# Nanobody design against a Eubacterium molybdopterin-binding protein

The target was the oxidoreductase molybdopterin-binding domain-containing protein from Eubacterium.

Target sequence: MKIKTEDVSGAGLTTVCASFKKSRQAPENRKYTGVSFKRLAEYTGHSLSQESICVFKASDGFSIALTGEEAMDTEQCFIAVSEAGEALTLEAGKPYCMMLMLRDATSQRWCRYLDEVDIRE

Starting nanobody, numbered sequentially along the chain: QVQLQESGGGLVQAGGSLRLSCTTSGFTSSIEILSWFRQAPGEEREFVGAILPRVDYIDYADSVKGRFTISRDNAKNTFYLQMNSLKTEDTAVYYCAASDNVSVAIQLEEDYNYWGQGTQVTVSS

Structure prediction before any mutation:
Amino acid sequence: MKIKTEDVSGAGLTTVCASFKKSRQAPENRKYTGVSFKRLAEYTGHSLSQESICVFKASDGFSIALTGEEAMDTEQCFIAVSEAGEALTLEAGKPYCMMLMLRDATSQRWCRYLDEVDIRE
Amino acid sequence: QVQLQESGGGLVQAGGSLRLSCTTSGFTSSIEILSWFRQAPGEEREFVGAILPRVDYIDYADSVKGRFTISRDNAKNTFYLQMNSLKTEDTAVYYCAASDNVSVAIQLEEDYNYWGQGTQVTVSS
Repeated sequence: MKIKTEDVSGAGLTTVCASFKKSRQAPENRKYTGVSFKRLAEYTGHSLSQESICVFKASDGFSIALTGEEAMDTEQCFIAVSEAGEALTLEAGKPYCMMLMLRDATSQRWCRYLDEVDIRE
Repeated sequence: QVQLQESGGGLVQAGGSLRLSCTTSGFTSSIEILSWFRQAPGEEREFVGAILPRVDYIDYADSVKGRFTISRDNAKNTFYLQMNSLKTEDTAVYYCAASDNVSVAIQLEEDYNYWGQGTQVTVSS
């Protein structure tokens, strides 16, 4: 499943507030605009189950695996296209998406530069 | 008691091949992810590759992609790292690691709760 900003926008954007925290720094609350991963998967015609394994892959080689249960949790797994009112873009101006884990105490499982999700059954 | 044991390390010339083994025992729940990490002298431990056995998902670090292959033998509770086209830069202590939790950052050593002792691989020019 290739992750594209146009699909996130087409799926029906919402805005959430999440606590951005790097290690040893005070948390910052930021607004993120995007859609739950569950809604994005539905919009793009991809099926999941609670027993699925979803591997979220960044373009820089970072990967995080989630169960389908956690990936389908609309209050946890969120795909953002904007941060603090600004579109997520690379220095060259290319848009990208970011995966947030909204209920995590830290942002260590957040996946910046999200490129694709490999959904396995 | 959970145990991981690496074997198969040694001295090999550049361009050569070596196969590492990691034998797993004592797990009371399913192993959800198995990974290889390595640490060169004076360096931080780095990710080499991983397998998620439940779904046959395999990933590799860019530096080893195309040269290294991960595989399993379920009957022997063993997983392997086949290392081909070895370079002097591959010299390191190689560790196998495991998690019984699927919800992990695959490349982050902090997310693995079971570790082997390590096996030395030395690649000479």

All structures and binding effects were predicted computationally, and none was measured.

## 1. Ser103Asn and Leu108Glu

Two CDR3 mutations, Ser103Asn and Leu108Glu, gave a better predicted binder than the starting design. Ser103 had hydrogen-bonded to target Glu70, whereas Asn103 bonded to the backbone of target Thr67. Leu108 had rested against target Phe62, which Glu108 only grazed. The new amide contact may have outweighed the lost packing, although the two effects were not separated. Both mutations were carried forward.

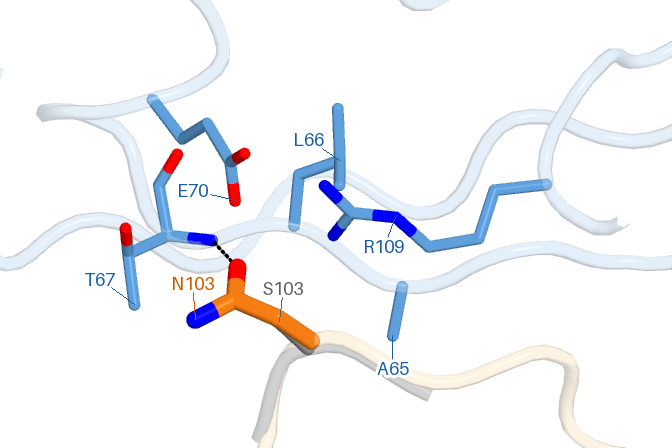
Ser103Asn near target Leu66, Thr67 and Glu70, with the old side chain in gray, the new one in orange and target residues in blue. Each close-up shows one of several predicted models, with close polar atoms joined by dashes; the text counts only contacts that most of the models share.

## 2. Glu108Ile

Glu108Ile in CDR3 left predicted binding about level with the best design so far. Isoleucine restored packing against target Phe62. A hydrophobic side chain is a natural partner for an aromatic ring, so the lack of benefit suggested that this contact contributed little. Glu108 stayed.

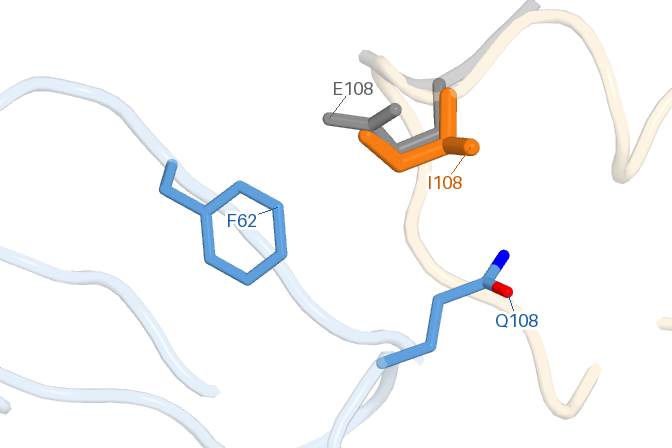
Glu108Ile beside target Phe62 and Gln108.

## 3. Asp111Asn

The CDR3 mutation Asp111Asn was predicted to boost binding. Neither residue made a persistent contact with the target, and binder Val102 lost its packing against target Thr67, so the contacts did not explain the gain. Removing a negative charge may have altered the loop's shape or electrostatics. This variant became the best design so far.

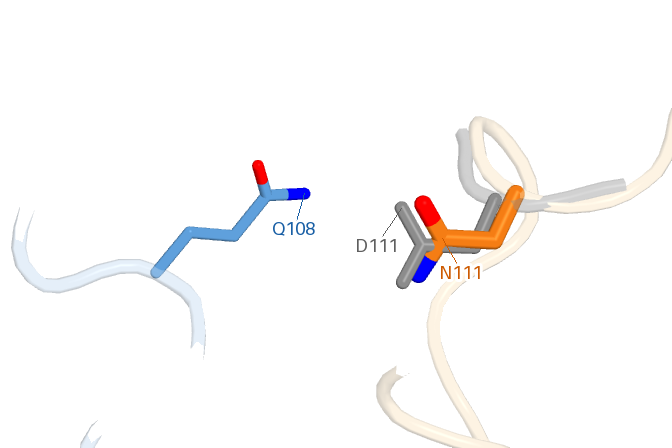
Asp111Asn shown with target Gln108.

## 4. Ile106Leu, Gln107Tyr and Glu110Ser

With Ile106Leu, Gln107Tyr and Glu110Ser together in CDR3, the modelled interface deteriorated. Leu106 kept the main-chain hydrogen bond with target Ser63, but packed against that residue instead of target Ala65. Gln107 had hydrogen-bonded to target Gly61 and Ser63 while lying against Phe62 and Ser63; tyrosine kept only the bond to the Gly61 backbone. Ser110 gave up a glancing contact with target Gln108.

Losing the amide at 107, which could both donate and accept hydrogen bonds, was a plausible cause, but any of the three could have contributed. None was kept.

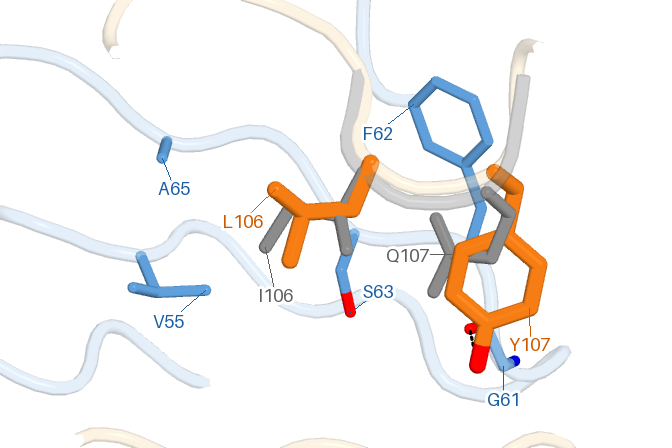
Gln107Tyr and Ile106Leu with target Gly61, Phe62, Ser63 and Ala65.

## 5. Val102Pro, Gln107Asn and Glu108Leu

A variant combining Val102Pro, Gln107Asn and Glu108Leu in CDR3 was predicted to bind better. Val102 had leaned on target Ile53, whereas Pro102 met target Thr67. The shorter Asn107 preserved the hydrogen bonds to the backbone of target Gly61 and Ser63 and the contact with Phe62, while dropping glutamine's other contacts with Ser63. Leu108, the starting residue, again lay against target Phe62. In CDR2, Asp56 lost its backbone hydrogen bond to target Arg120.

Proline restricts the backbone and may have steadied the loop, though its effect was not isolated. All three mutations entered the best design so far.

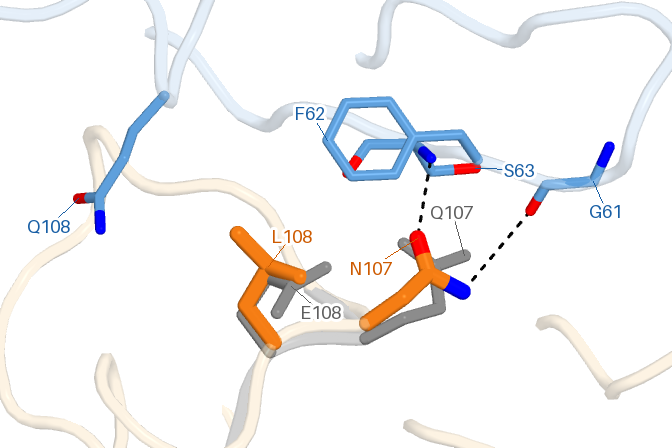
Gln107Asn and Glu108Leu with target Gly61, Phe62, Ser63 and Gln108.

## 6. Asn103Tyr

Asn103Tyr in CDR3 produced a far poorer predicted binder. Asn103 had nestled against target Leu66, hydrogen-bonded to both the backbone and side chain of target Thr67, and bonded through its own backbone to target Arg109. With tyrosine, the nanobody could not be placed reliably on the target. The ring was probably too bulky for a site that suited a small amide, and Asn103 was retained.

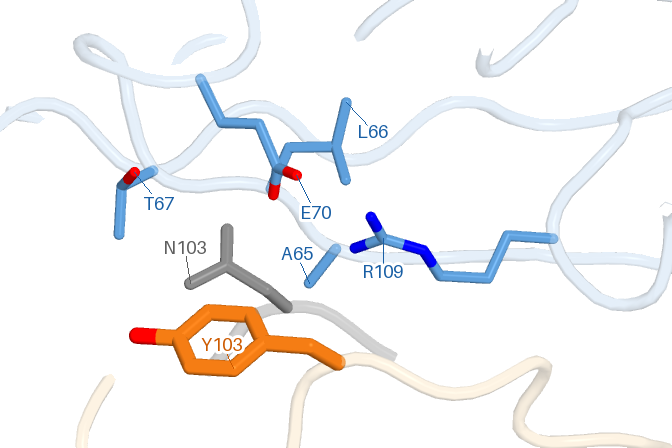
Asn103Tyr among target Leu66, Thr67, Glu70 and Arg109.

## 7. Leu52Ile

The predicted effect of Leu52Ile in CDR2 was neutral. Leucine had only brushed target Ile53, Val55 and Ala65, while isoleucine settled against target Ile53. Binder Asp56 regained its backbone bond to target Arg120, and binder Asp59 formed a salt bridge with target Lys57. These additions brought no clear advantage, and the mutation was not adopted.

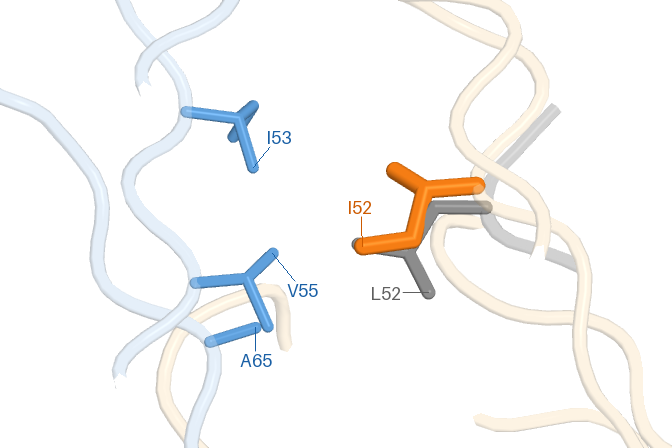
Leu52Ile with target Ile53, Val55 and Ala65.

## 8. Asn103Arg

Asn103Arg was predicted to diminish binding sharply. No dependable model of the complex emerged, so arginine's contacts were unknown. Although it is a good hydrogen-bond donor, its long, charged side chain probably could not reproduce asparagine's close fit against target Leu66 and Thr67. The best design so far was unchanged.

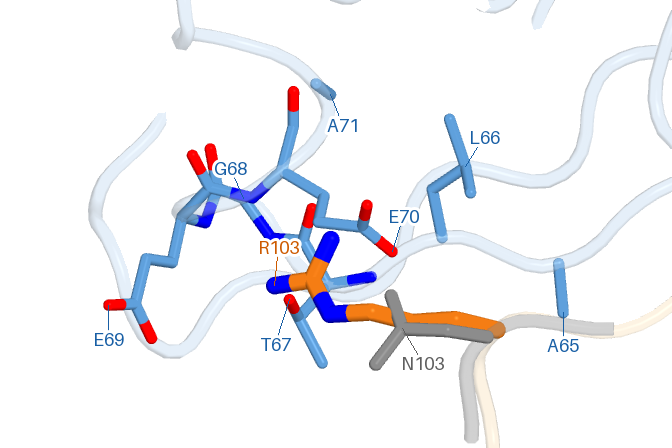
Asn103Arg, overlaid on the earlier design's pose, near target Leu66, Thr67, Glu69 and Glu70.

## 9. Pro102Tyr, Ala105Val and Ile106Thr

The modelled interface deteriorated greatly when CDR3 received Pro102Tyr, Ala105Val and Ile106Thr. Tyr102 reached target Ile53 as well as Thr67, and Val105 touched target Arg109 as well as Phe62. Thr106 traded packing against target Ser63 for additional hydrogen bonds to it. Binder Asp56 bonded to target Arg120, and binder Asp59 paired with target Lys57. However, binder Arg54 lost its packing against target Ile53, as did binder Leu108 against target Phe62.

The larger side chains or the loss of proline may have shifted the loop unfavorably, but the contacts identified no single cause. The variant was discarded.

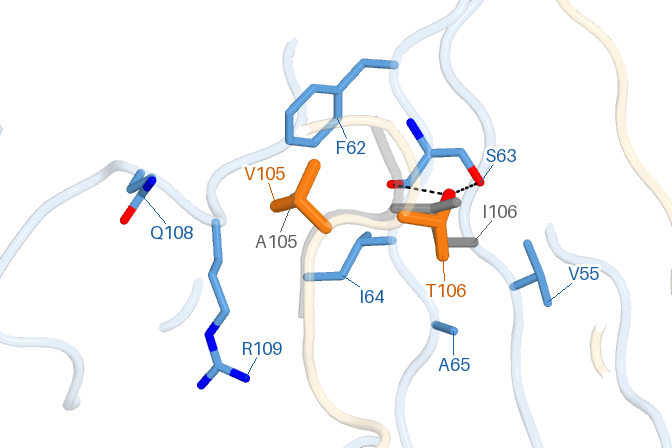
Ile106Thr and Ala105Val with target Phe62, Ser63, Ala65 and Arg109.

## 10. Val55His, Tyr57Thr and Asn103Lys

Combining Val55His and Tyr57Thr in CDR2 with Asn103Lys in CDR3 had a strongly negative predicted effect. Binder Val55 had contacted target Ile53 and Arg120, and binder Tyr57 had covered target Val55, Asp118 and Arg120. The variant had no trustworthy binding arrangement to compare. Given the arginine result, lysine at 103 might have been enough to cause the decline, so little could be concluded about the CDR2 mutations. All three were dropped.

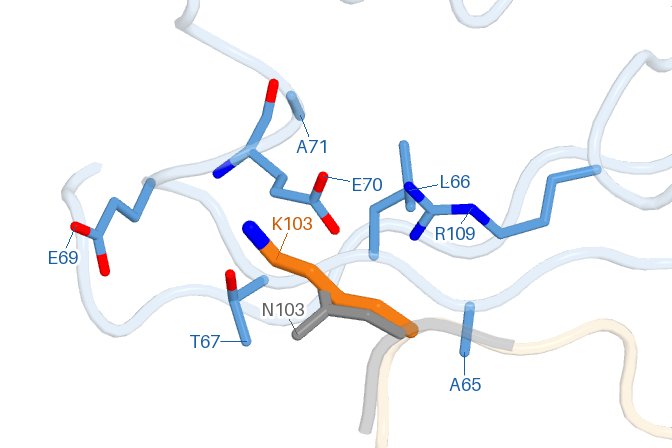
Asn103Lys, superimposed on the earlier design's pose, with target Leu66, Thr67, Glu70 and Arg109.

## 11. Asn103Phe, Val104Asn and Asn107Trp

The CDR3 variant carrying Asn103Phe, Val104Asn and Asn107Trp was predicted to bind far worse. Its position on the target was uncertain. Large aromatic groups replaced the amides that had bonded to target Thr67, Gly61 and Ser63, and Val104, whose main chain had paired with target Ala65, gave way to a residue less inclined to form strands. Bulk at 103 again offered a possible explanation, though the other mutations may have added to the loss. None was carried forward.

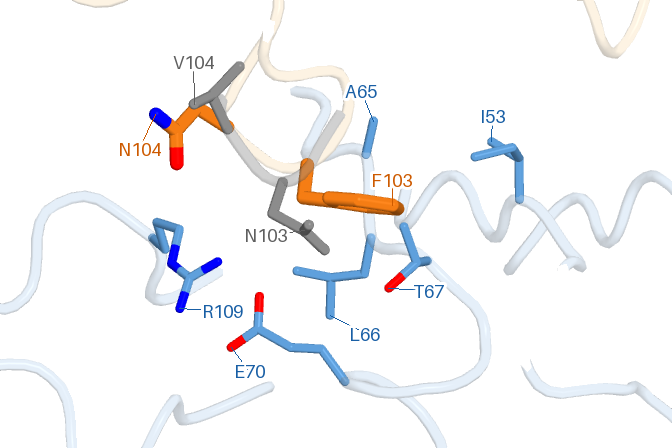
Asn103Phe and Val104Asn, placed on the earlier design's pose, with target Ala65, Leu66, Thr67 and Arg109.

## 12. Ile106Thr

On its own, Ile106Thr gave a poorer predicted binder. Threonine kept the main-chain bond with target Ser63 and added another hydrogen bond to it, but lost isoleucine's packing against target Ser63 and Ala65. Neighboring binder Asn107 also lost its bond to the Ser63 backbone. Target Lys57 gained a salt bridge with binder Asp59 but came close to the like charge of binder Lys65. A small polar group appeared to be an inadequate substitute for hydrophobic packing here, and Ile106 stayed.

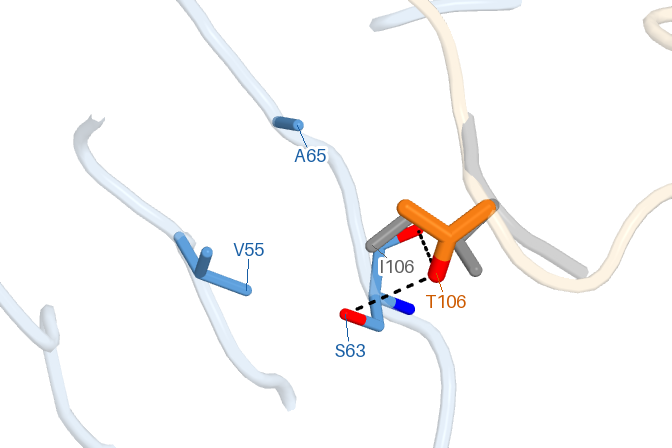
Ile106Thr beside target Val55, Ser63 and Ala65.

## 13. Val104Ile

With Val104Ile in CDR3, the nanobody was predicted to bind about as well as before. Both residues made the same main-chain hydrogen bond with target Ala65. Both are also beta-branched and favor an extended backbone, which probably explained the tolerance. Val104 was kept.

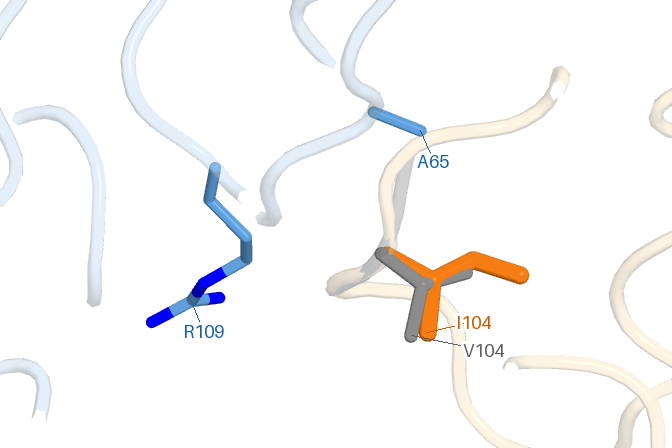
Val104Ile near target Ala65 and Arg109.

## 14. Asn103Gln

Asn103Gln was predicted to diminish binding greatly. Glutamine still touched target Leu66, hydrogen-bonded to target Thr67 and kept its backbone bond to target Arg109. It added packing against target Thr67 and Glu70, but the bond to the Thr67 backbone disappeared. Because the same amide sat just one methylene farther out, the result suggested that reach and geometry mattered more here than polarity alone. The mutation was rejected.

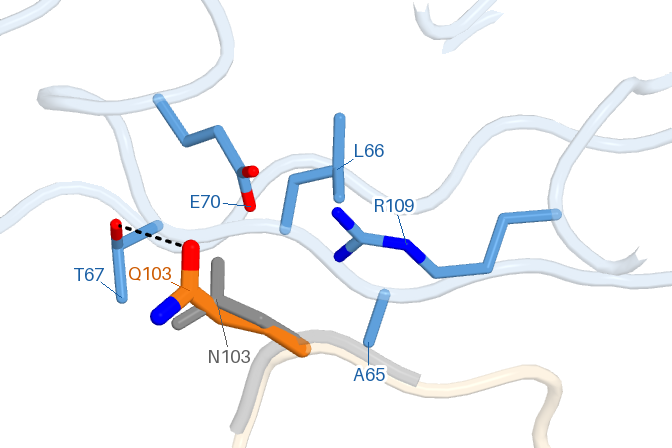
Asn103Gln with target Leu66, Thr67, Glu70 and Arg109.

## 15. Asn107Gln

Asn107Gln, a return to the starting residue, had essentially no predicted effect. Glutamine retained the hydrogen bond to the backbone of target Gly61 and the packing against target Phe62, while losing the bond to the backbone of target Ser63. Unlike position 103, this CDR3 site apparently accommodated either amide length. The best design so far kept Asn107.

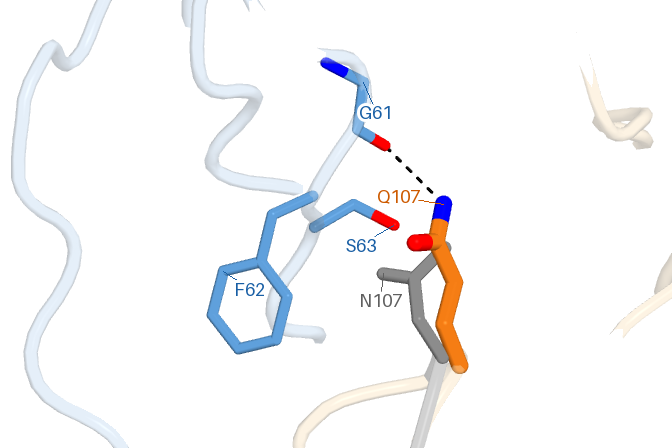
Asn107Gln alongside target Gly61, Phe62 and Ser63.

## 16. Ile106Arg

Ile106Arg made the nanobody a much poorer predicted binder. Isoleucine had paired its main chain with target Ser63 and packed against target Ser63 and Ala65, whereas the arginine variant yielded no reliable complex. A long, charged group was probably ill-suited to the largely nonpolar patch around target Ala65. The mutation was not kept.

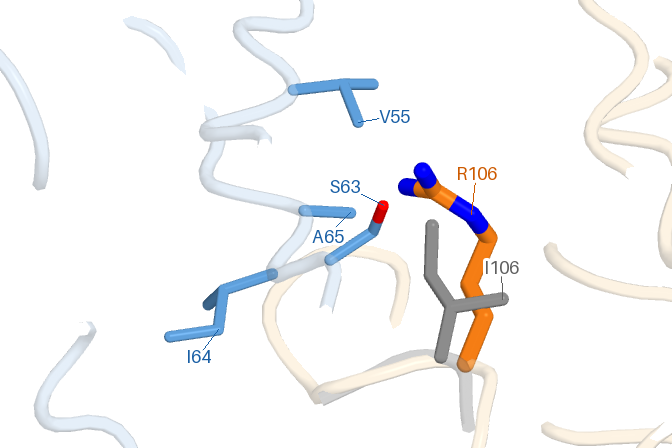
Ile106Arg, overlaid on the earlier design's pose, with target Val55, Ser63, Ile64 and Ala65.

## 17. Ile106Lys

The predicted effect of Ile106Lys was strongly negative. The modelled complex was too uncertain to show what replaced isoleucine's contacts with target Ser63 and Ala65. Together with threonine and arginine, lysine pointed to a preference for a compact hydrophobic side chain at this position. Ile106 was retained.

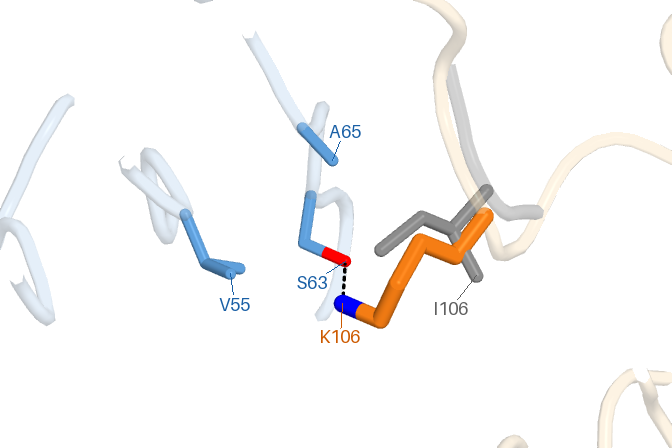
Ile106Lys near target Val55, Ser63 and Ala65.

## The best design and what the target favors

Variant 5 was the best design overall and was predicted to bind far better than the starting nanobody, with a confidently modelled interface. It carried Val102Pro, Ser103Asn, Gln107Asn and Asp111Asn, with position 108 back at its original leucine.

Final sequence: QVQLQESGGGLVQAGGSLRLSCTTSGFTSSIEILSWFRQAPGEEREFVGAILPRVDYIDYADSVKGRFTISRDNAKNTFYLQMNSLKTEDTAVYYCAASDNPNVAINLEENYNYWGQGTQVTVSS

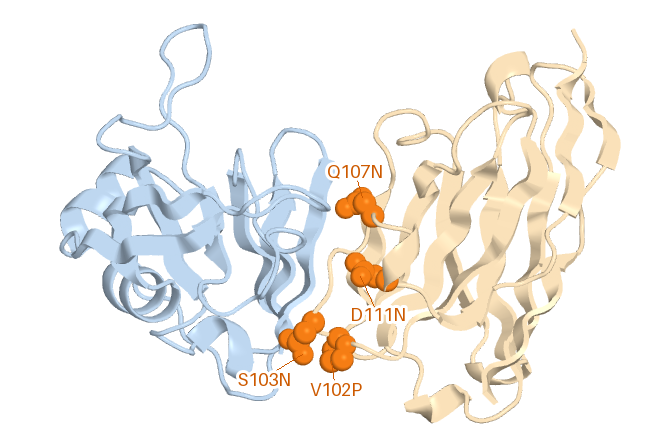
The whole final complex, with the target in pale blue, the binder in pale orange and side chains that differ from the start as orange spheres.

The predictions favored a CDR3 lying along the target strand from Gly61 to Thr67, with the main chain of binder Val104 and Ile106 bonded to target Ala65 and Ser63. Around this pairing, binder Pro102 met target Thr67, binder Ala105 and Leu108 contacted target Phe62, and binder Glu110 hydrogen-bonded to target Gln108. CDR2 residues Arg54, Val55 and Tyr57 covered a patch formed by target Ile53, Val55, Asp118 and Arg120, although their side-chain preferences were never tested individually.

The clearest predicted preferences were for a short polar residue at binder position 103, with asparagine reaching the backbone of target Thr67, and for hydrophobic isoleucine at 106. Neutral asparagine was favored over aspartate at 111, despite making no steady target contact. There was more latitude elsewhere in the binder: valine or isoleucine at 104, either amide at 107, leucine or isoleucine at 52, and both hydrophobic and acidic residues at 108.

The predictions argued against longer or aromatic side chains at 103, even glutamine, and against polar or positively charged ones at 106. They favored preserving the fit at those two positions over adding contacts around them, since extra packing and a salt bridge to target Lys57 appeared in several variants without any gain in predicted binding.